A minibinder for the plasmid pRiA4b Orf3-like domain

The binder covers a patch of strands and neighbouring loops on a plasmid pRiA4b Orf3-like domain-containing protein from Pseudomonadota. This surface mixes aromatic and aliphatic side chains with many acidic ones. The 65-residue binder lays its first helix across the patch, while its second helix adds a few contacts. Everything said here about binding, structures and outcomes alike, comes from computed predictions rather than measurements.

Target sequence: MSTTSTQKDLHAWQLYVELEDVRPKVWRRLLVPLTIELPRLHVMLLGGMGWDGAHVHEFIFGRDHYGATEPGREFPDDLMPEEDVTLTEALGTRKTFEYLYDFGDSWWHKIKVEQIVKLDSPIEYAQCVGGENACPPEDVGGSLGYEQFLEALIDPQHPEHAEMMEWIGRPFDPRAFDIDEADARLNARE

Starting binder, the first running best: GAMTPKELKAFRLARLVNMVEKNLKRIQKVYDAVFINGEEFTDEKEKTVDDSIIAIEDGFAEYLS

The two are predicted to dock like this:
Amino acid sequence: MSTTSTQKDLHAWQLYVELEDVRPKVWRRLLVPLTIELPRLHVMLLGGMGWDGAHVHEFIFGRDHYGATEPGREFPDDLMPEEDVTLTEALGTRKTFEYLYDFGDSWWHKIKVEQIVKLDSPIEYAQCVGGENACPPEDVGGSLGYEQFLEALIDPQHPEHAEMMEWIGRPFDPRAFDIDEADARLNARE
Amino acid sequence: GAMTPKELKAFRLARLVNMVEKNLKRIQKVYDAVFINGEEFTDEKEKTVDDSIIAIEDGFAEYLS
């Protein structure tokens, strides 16, 4: 049987994704299909980083802004619908772009296109091929809130230690990163 | 669901604040490079500042429209 799928792609973007203004530095290296569209890239970024996806997002390519929009709604003049837009189209000749997740916590990601790689077989979703350090908890209060969270967490004598331990409700290690878990999130439907 | 007019205005406010804050940080980085670290105020740095100011102006204009 000859392949009839023009959606299969043996080539992938290799993307380096860095979460800005966070220490320790949180980064991921992802392979995504060359034909990837922005709504799907958003989902892959959520999975690669470890965000749960409860918040709005926006892609920024120079002065071009793309976001999720609802049919029939009026939008700001400078916001384009991301639906049916490929990364190739949005990126143009650029080597970097930005991704904002959660307008309240302001999680800015700087994304660098490192290369295009050829794979042995098509990828359906994405692959995580590198990374370091844990994604901040959802709703922690952005980079400042995360800094305060970590200060409280590591010092049992900190006035907010007990509150932060209860709030997070689990052990949290800012330097933890498990590439297999990240890769699994990319390949899970969510 | 569809956003109410007030919810949409709040969304536009959030976009404005995020864009202004990001671009002010870019301007501050140039300020620090030149005035704290003694680097030259190059054409590239000037363009960064100018582009950041334009982005801020675009944000205000969008919010007010």

1. R26K changes a first-helix arginine that has no consistent contact with the target. By the model, this candidate is less likely to bind, and the start is retained. No reliable binding position emerges, and the contacts do not explain the loss.

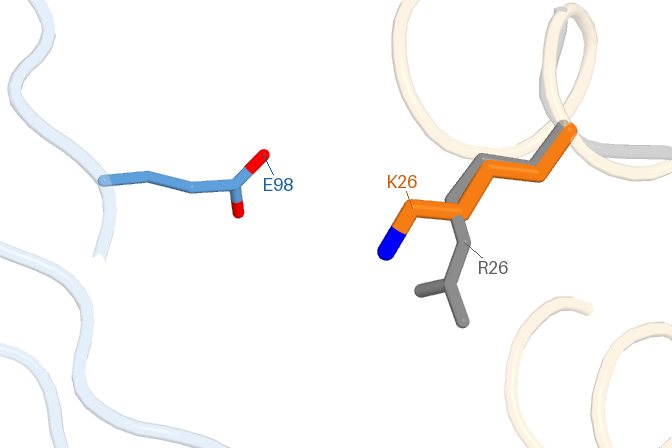
R26K overlaid on the earlier pose near target E98, with the old side chain gray, the new one orange and target residues blue. Each close-up shows one of several predicted models, with close polar atoms joined by dashes; some don't hold up in repeat predictions, and the text doesn't count them.

2. M19D replaces a first-helix methionine that rests against target I60, H65 and W108. The mutation is expected to hurt and is dropped. The binder's placement becomes uncertain; aspartate is probably too short to cover these residues, and it brings negative charge to an already acidic surface.

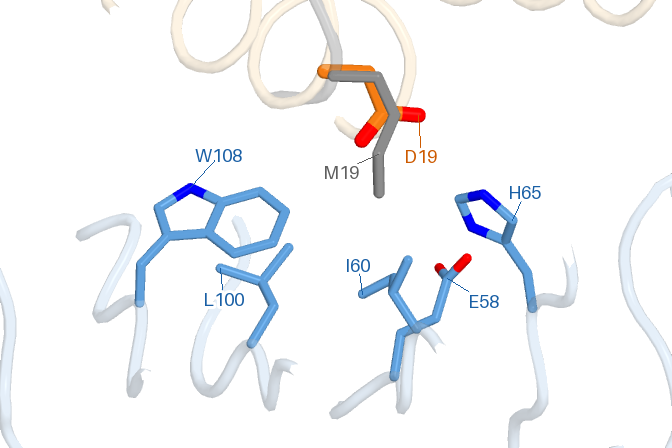
M19D overlaid on the earlier pose, with target E58, I60, H65, L100 and W108.

3. M19N and E62L alter the same methionine and a second-helix glutamate. That glutamate touches target P76 and D78 and hydrogen-bonds to the D77 backbone, close to the negative charges of both aspartates. The model makes the pair less likely to bind, so neither is kept. There is no dependable pose. Shortening residue 19 may again matter, but the two effects cannot be separated.

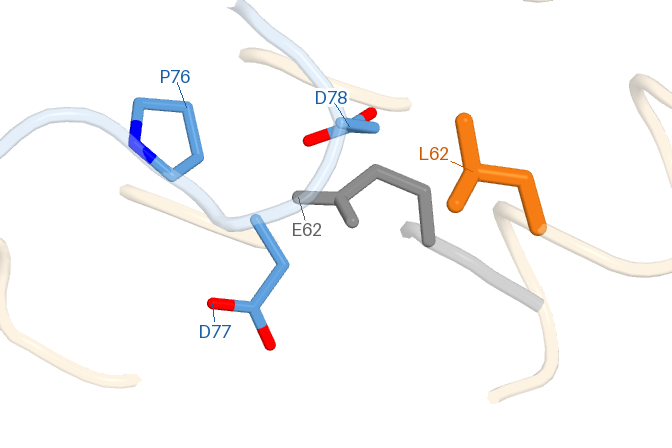
E62L beside target P76, D77 and D78.

4. A14L enlarges a first-helix alanine lying against target F103, and D58N neutralizes a second-helix aspartate that forms a salt bridge with target R63. Together they are expected to hurt, and the start remains the running best. The model cannot place this candidate with confidence. Crowding at F103, the missing charge, or both could be responsible.

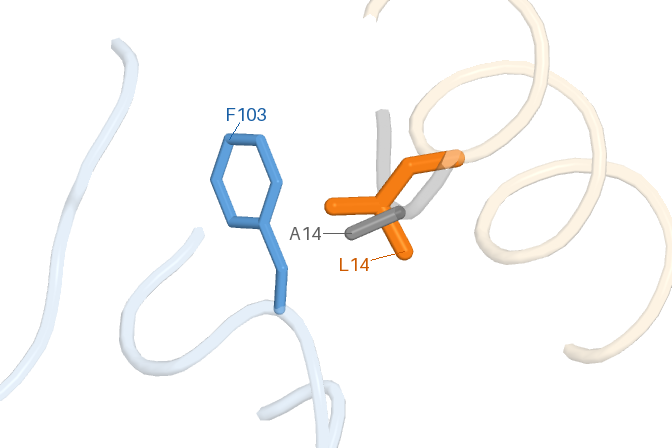
A14L next to target F103.

5. R12K swaps a first-helix arginine that only grazes target P76. This candidate is much more likely to bind, by the model, and becomes the running best. K12 now sits against P76. Binder L8 gains contact with target F75 and P76, and binder I54 with target R63, while binder F11 loses target L79 and binder M19 loses target I60. The slimmer lysine may let the helix settle closer to the P76 loop.

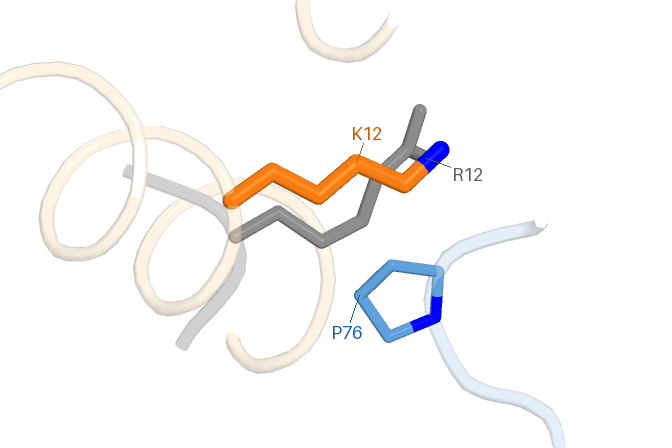
R12K next to target P76.

6. G1S changes the binder's first residue, whose backbone hydrogen-bonds to target R73, and K25L replaces a first-helix lysine paired with target D21. The combination is expected to hurt badly and is set aside. No trustworthy pose results. Leucine cannot keep the salt bridge, a plausible cost, though the serine may contribute.

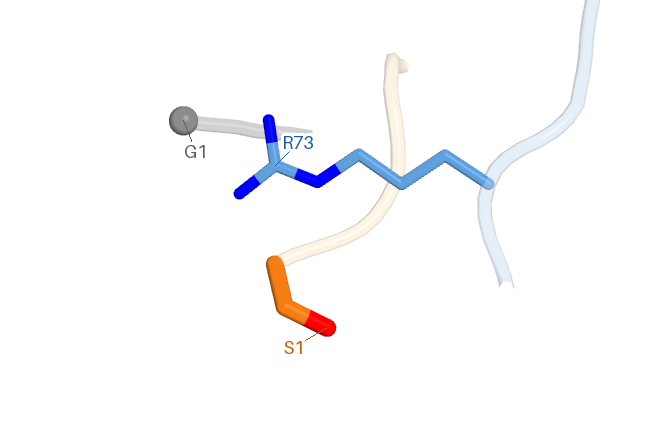
G1S overlaid on the earlier pose near target R73.

7. I54S and D58T alter second-helix residues that both meet target R63, the isoleucine through packing and the aspartate through a salt bridge. By the model, binding is far less likely, and the running best stands. The pose is unresolved, perhaps because R63 loses a nonpolar neighbour and a countercharge at once.

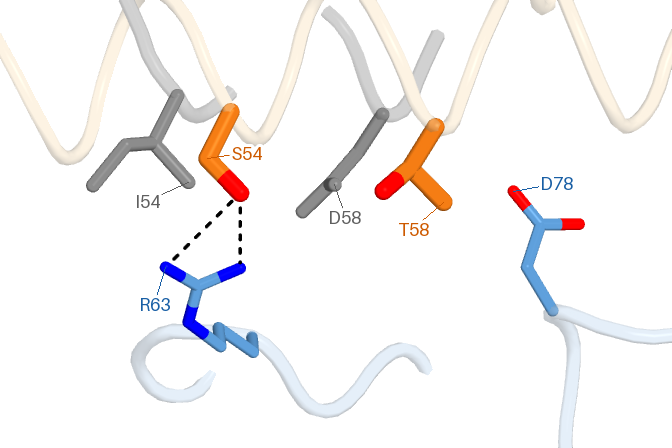
I54S and D58T with target R63 and D78.

8. L8V shortens a leucine lying along target E74, F75 and P76. K22G removes a side chain that bridges to target E20 and E98 and leans on W108. This candidate is much less likely to bind in the model and is discarded. Its placement is unreliable. Besides giving up contacts, both mutations introduce residues less suited to a helix, so either could unsettle the first helix.

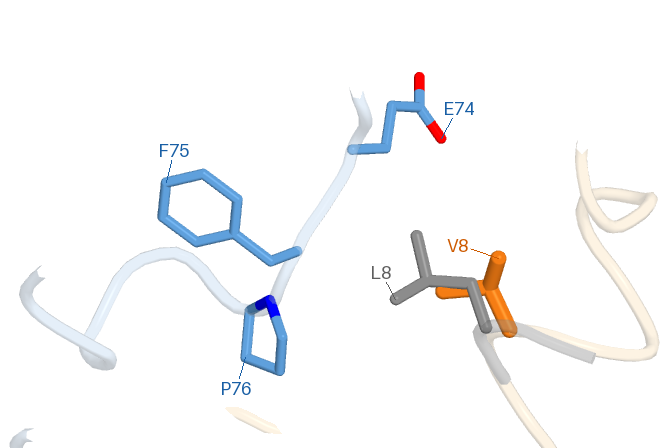
L8V overlaid on the earlier pose along target E74, F75 and P76.

9. K22H changes only that lysine, the partner of target E20, E98 and W108. It is expected to help greatly and joins R12K in the running best. Histidine gives up both salt bridges but hydrogen-bonds to E98 and nestles against E98 and W108. Binder M19 regains target I60, while binder A14 loses target F103. A compact polar ring seems to suit this spot better than a long charged chain.

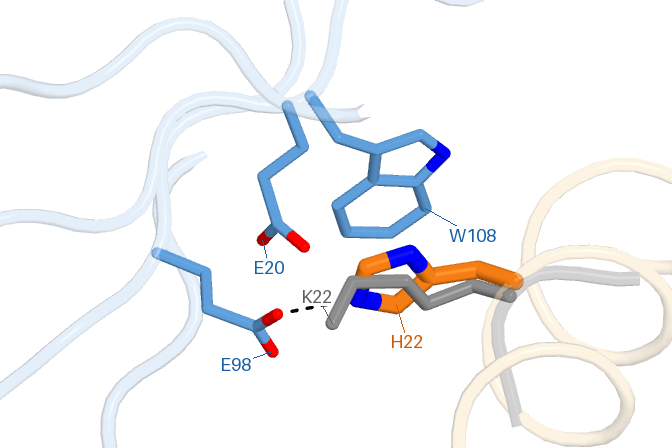
K22H among target E20, E98 and W108.

10. R15A truncates a first-helix arginine that forms salt bridges with target E58 and D78 and touches P76 and F103. D58E lengthens the binder aspartate paired with target R63. The model rates binding far less likely, and neither mutation is carried forward. It finds no convincing pose. Losing so well connected an arginine is the likelier cause, although this candidate does not isolate it.

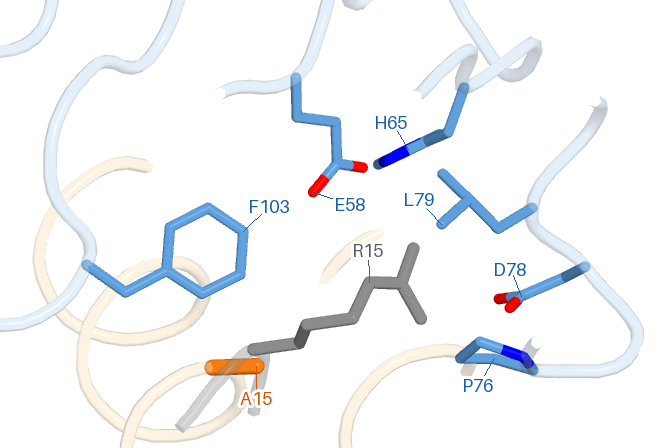
R15A with target E58, P76, D78 and F103.

11. H22Y puts tyrosine in place of the histidine that hydrogen-bonds to target E98 and rests on W108. The change is expected to hurt severely, so histidine stays. The binder has no well-defined position. An aromatic ring alone is apparently not enough: tyrosine may be too large, or may hold its polar group too far out for E98.

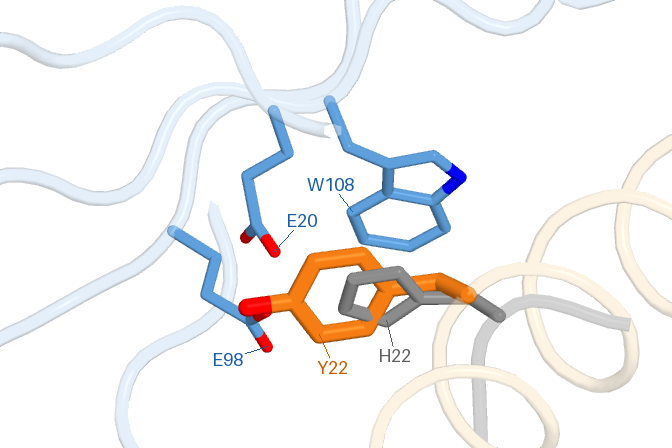
H22Y overlaid on the earlier pose, with target E20, E98 and W108.

12. M19R replaces the methionine contacting target I60, H65 and W108. By the model, this candidate is about as likely to bind as the running best, which keeps methionine. Arginine touches and hydrogen-bonds to H65 and forms a salt bridge with target D78. Binder F11 and A14 regain target L79 and F103, respectively. These gains may offset the lost contact with I60 and W108, suggesting that a long side chain here need not be purely hydrophobic.

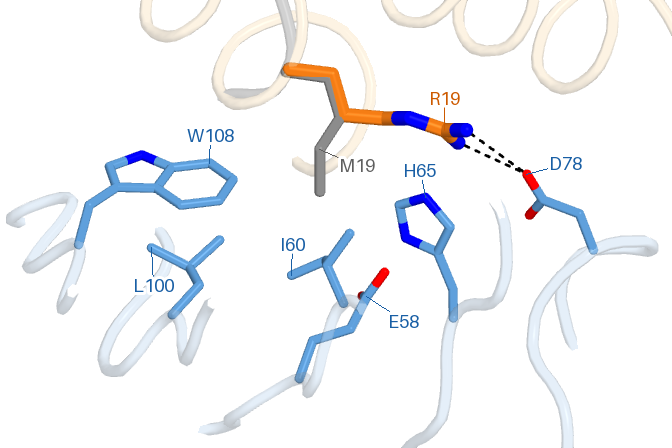
M19R among target I60, H65, D78 and W108.

13. R26K changes an arginine that now just brushes target E98. E62A trims the glutamate that touches target P76 and D78 and hydrogen-bonds to the backbones of D77 and D78, near the charge of D78. The pair is expected to help, and both enter the running best. K26 forms a salt bridge with E98, and A62 stays against D78 without charge repulsion. Either could contribute, but R26K alone was unfavourable in the starting design, so any benefit from it appears to depend on context.

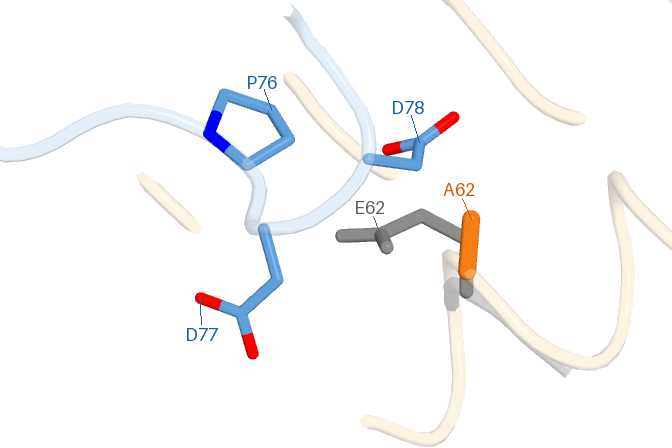
E62A beside target P76, D77 and D78.

14. K25R exchanges the lysine that forms a salt bridge with target D21. The predicted chance of binding hardly moves, and lysine is retained. Arginine keeps the bridge and also lies against D21, which suggests that either positive side chain serves.

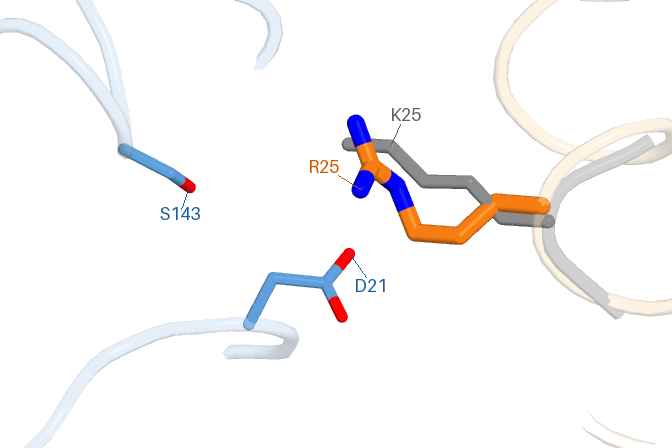
K25R with target D21 and S143.

15. R15Y replaces the arginine that pairs with target E58 and D78 and contacts P76 and F103. The candidate is much less likely to bind, by the model, and is not adopted. Tyrosine hydrogen-bonds to E58 and touches target E58, F75, P76 and F103, but the binder shifts. Binder F11 and K12 pick up target F75, and binder N18 presses against target S106, while binder L8 leaves target E74, F75 and P76. The new contacts probably cannot make up for the lost salt bridges and the displaced leucine.

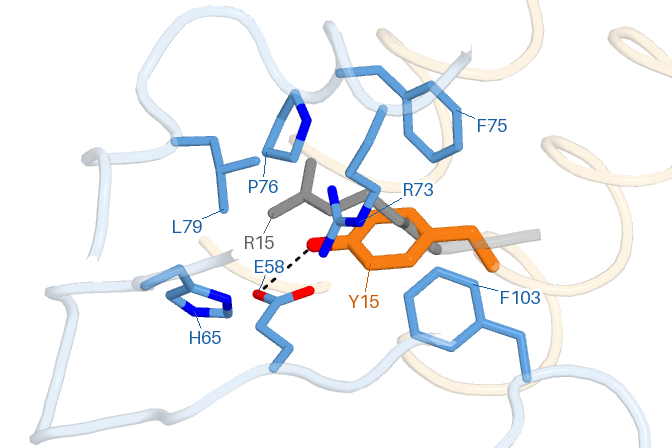
R15Y among target E58, F75, P76 and F103.

16. L8W enlarges the leucine along target E74, F75 and P76, and S65R changes the binder's last residue, which scarcely reaches target D77. Together they are expected to make little difference, so the running best is unchanged. W8 keeps the same partners, R65 forms a salt bridge with D77, and binder M3 gains packing and a backbone hydrogen bond with target E74. Binder K12 loses target P76 and binder M19 loses target I60, which may cancel those gains.

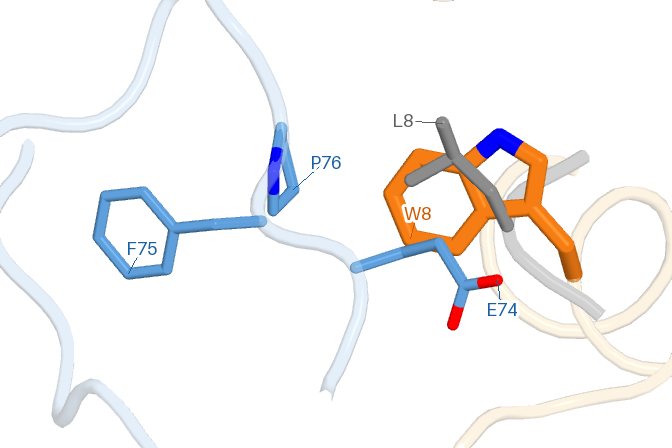
L8W along target E74, F75 and P76.

17. A2V changes an alanine in the binder's opening loop that has only glancing contact with target G72. The model leaves the likelihood of binding about the same, and alanine stays. Valine makes no lasting contact, so this position probably contributes little.

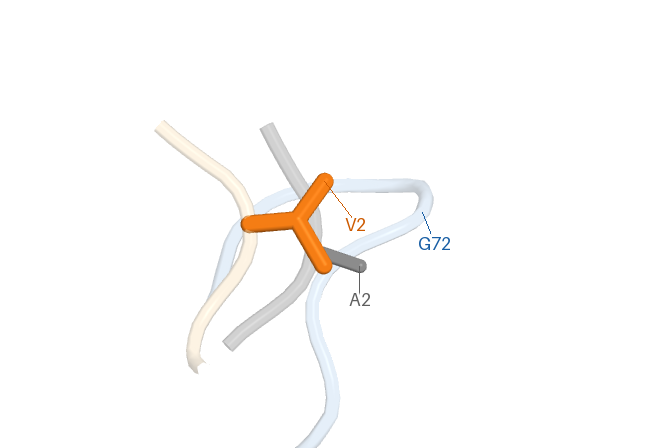
A2V near target G72.

The best design overall carries R12K, K22H, R26K and E62A. By the model, it is far more likely to bind than the start, and its interface is predicted with confidence.

Final binder: GAMTPKELKAFKLARLVNMVEHNLKKIQKVYDAVFINGEEFTDEKEKTVDDSIIAIEDGFAAYLS

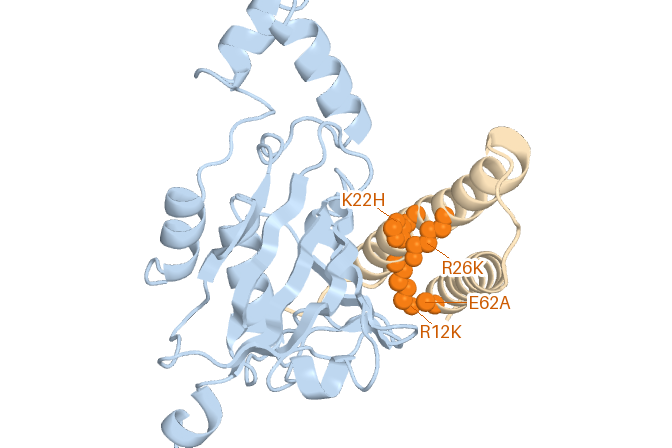
The final complex, with the target pale blue, the binder pale orange and side chains that differ from the start as orange spheres.

For this target, the predictions favor a first helix that covers the nonpolar patch and offers positive charges to the acids around it. Binder L8, F11 and K12 lie against target P76, with F11 also reaching V56 and F103; lysine is preferred to arginine at position 12. Position 15 calls for arginine, bridging target E58 and D78. Binder N18 hydrogen-bonds to target S106 and the F103 backbone. Position 19 suits a long side chain, methionine or arginine, and position 22 suits histidine against target E98 and W108. Binder K25 and K29 pair with target D21, and binder K26 with target E98. On the second helix, I54 and D58 hold target R63, while the small, neutral A62 sits beside target D78.

The predictions argue against aspartate at binder position 19 and tyrosine at 15 or 22. Stripping the side chain from 15 or 22, or giving up the salt bridges to target D21 and R63, also looks unfavourable, though that evidence comes only from paired mutations.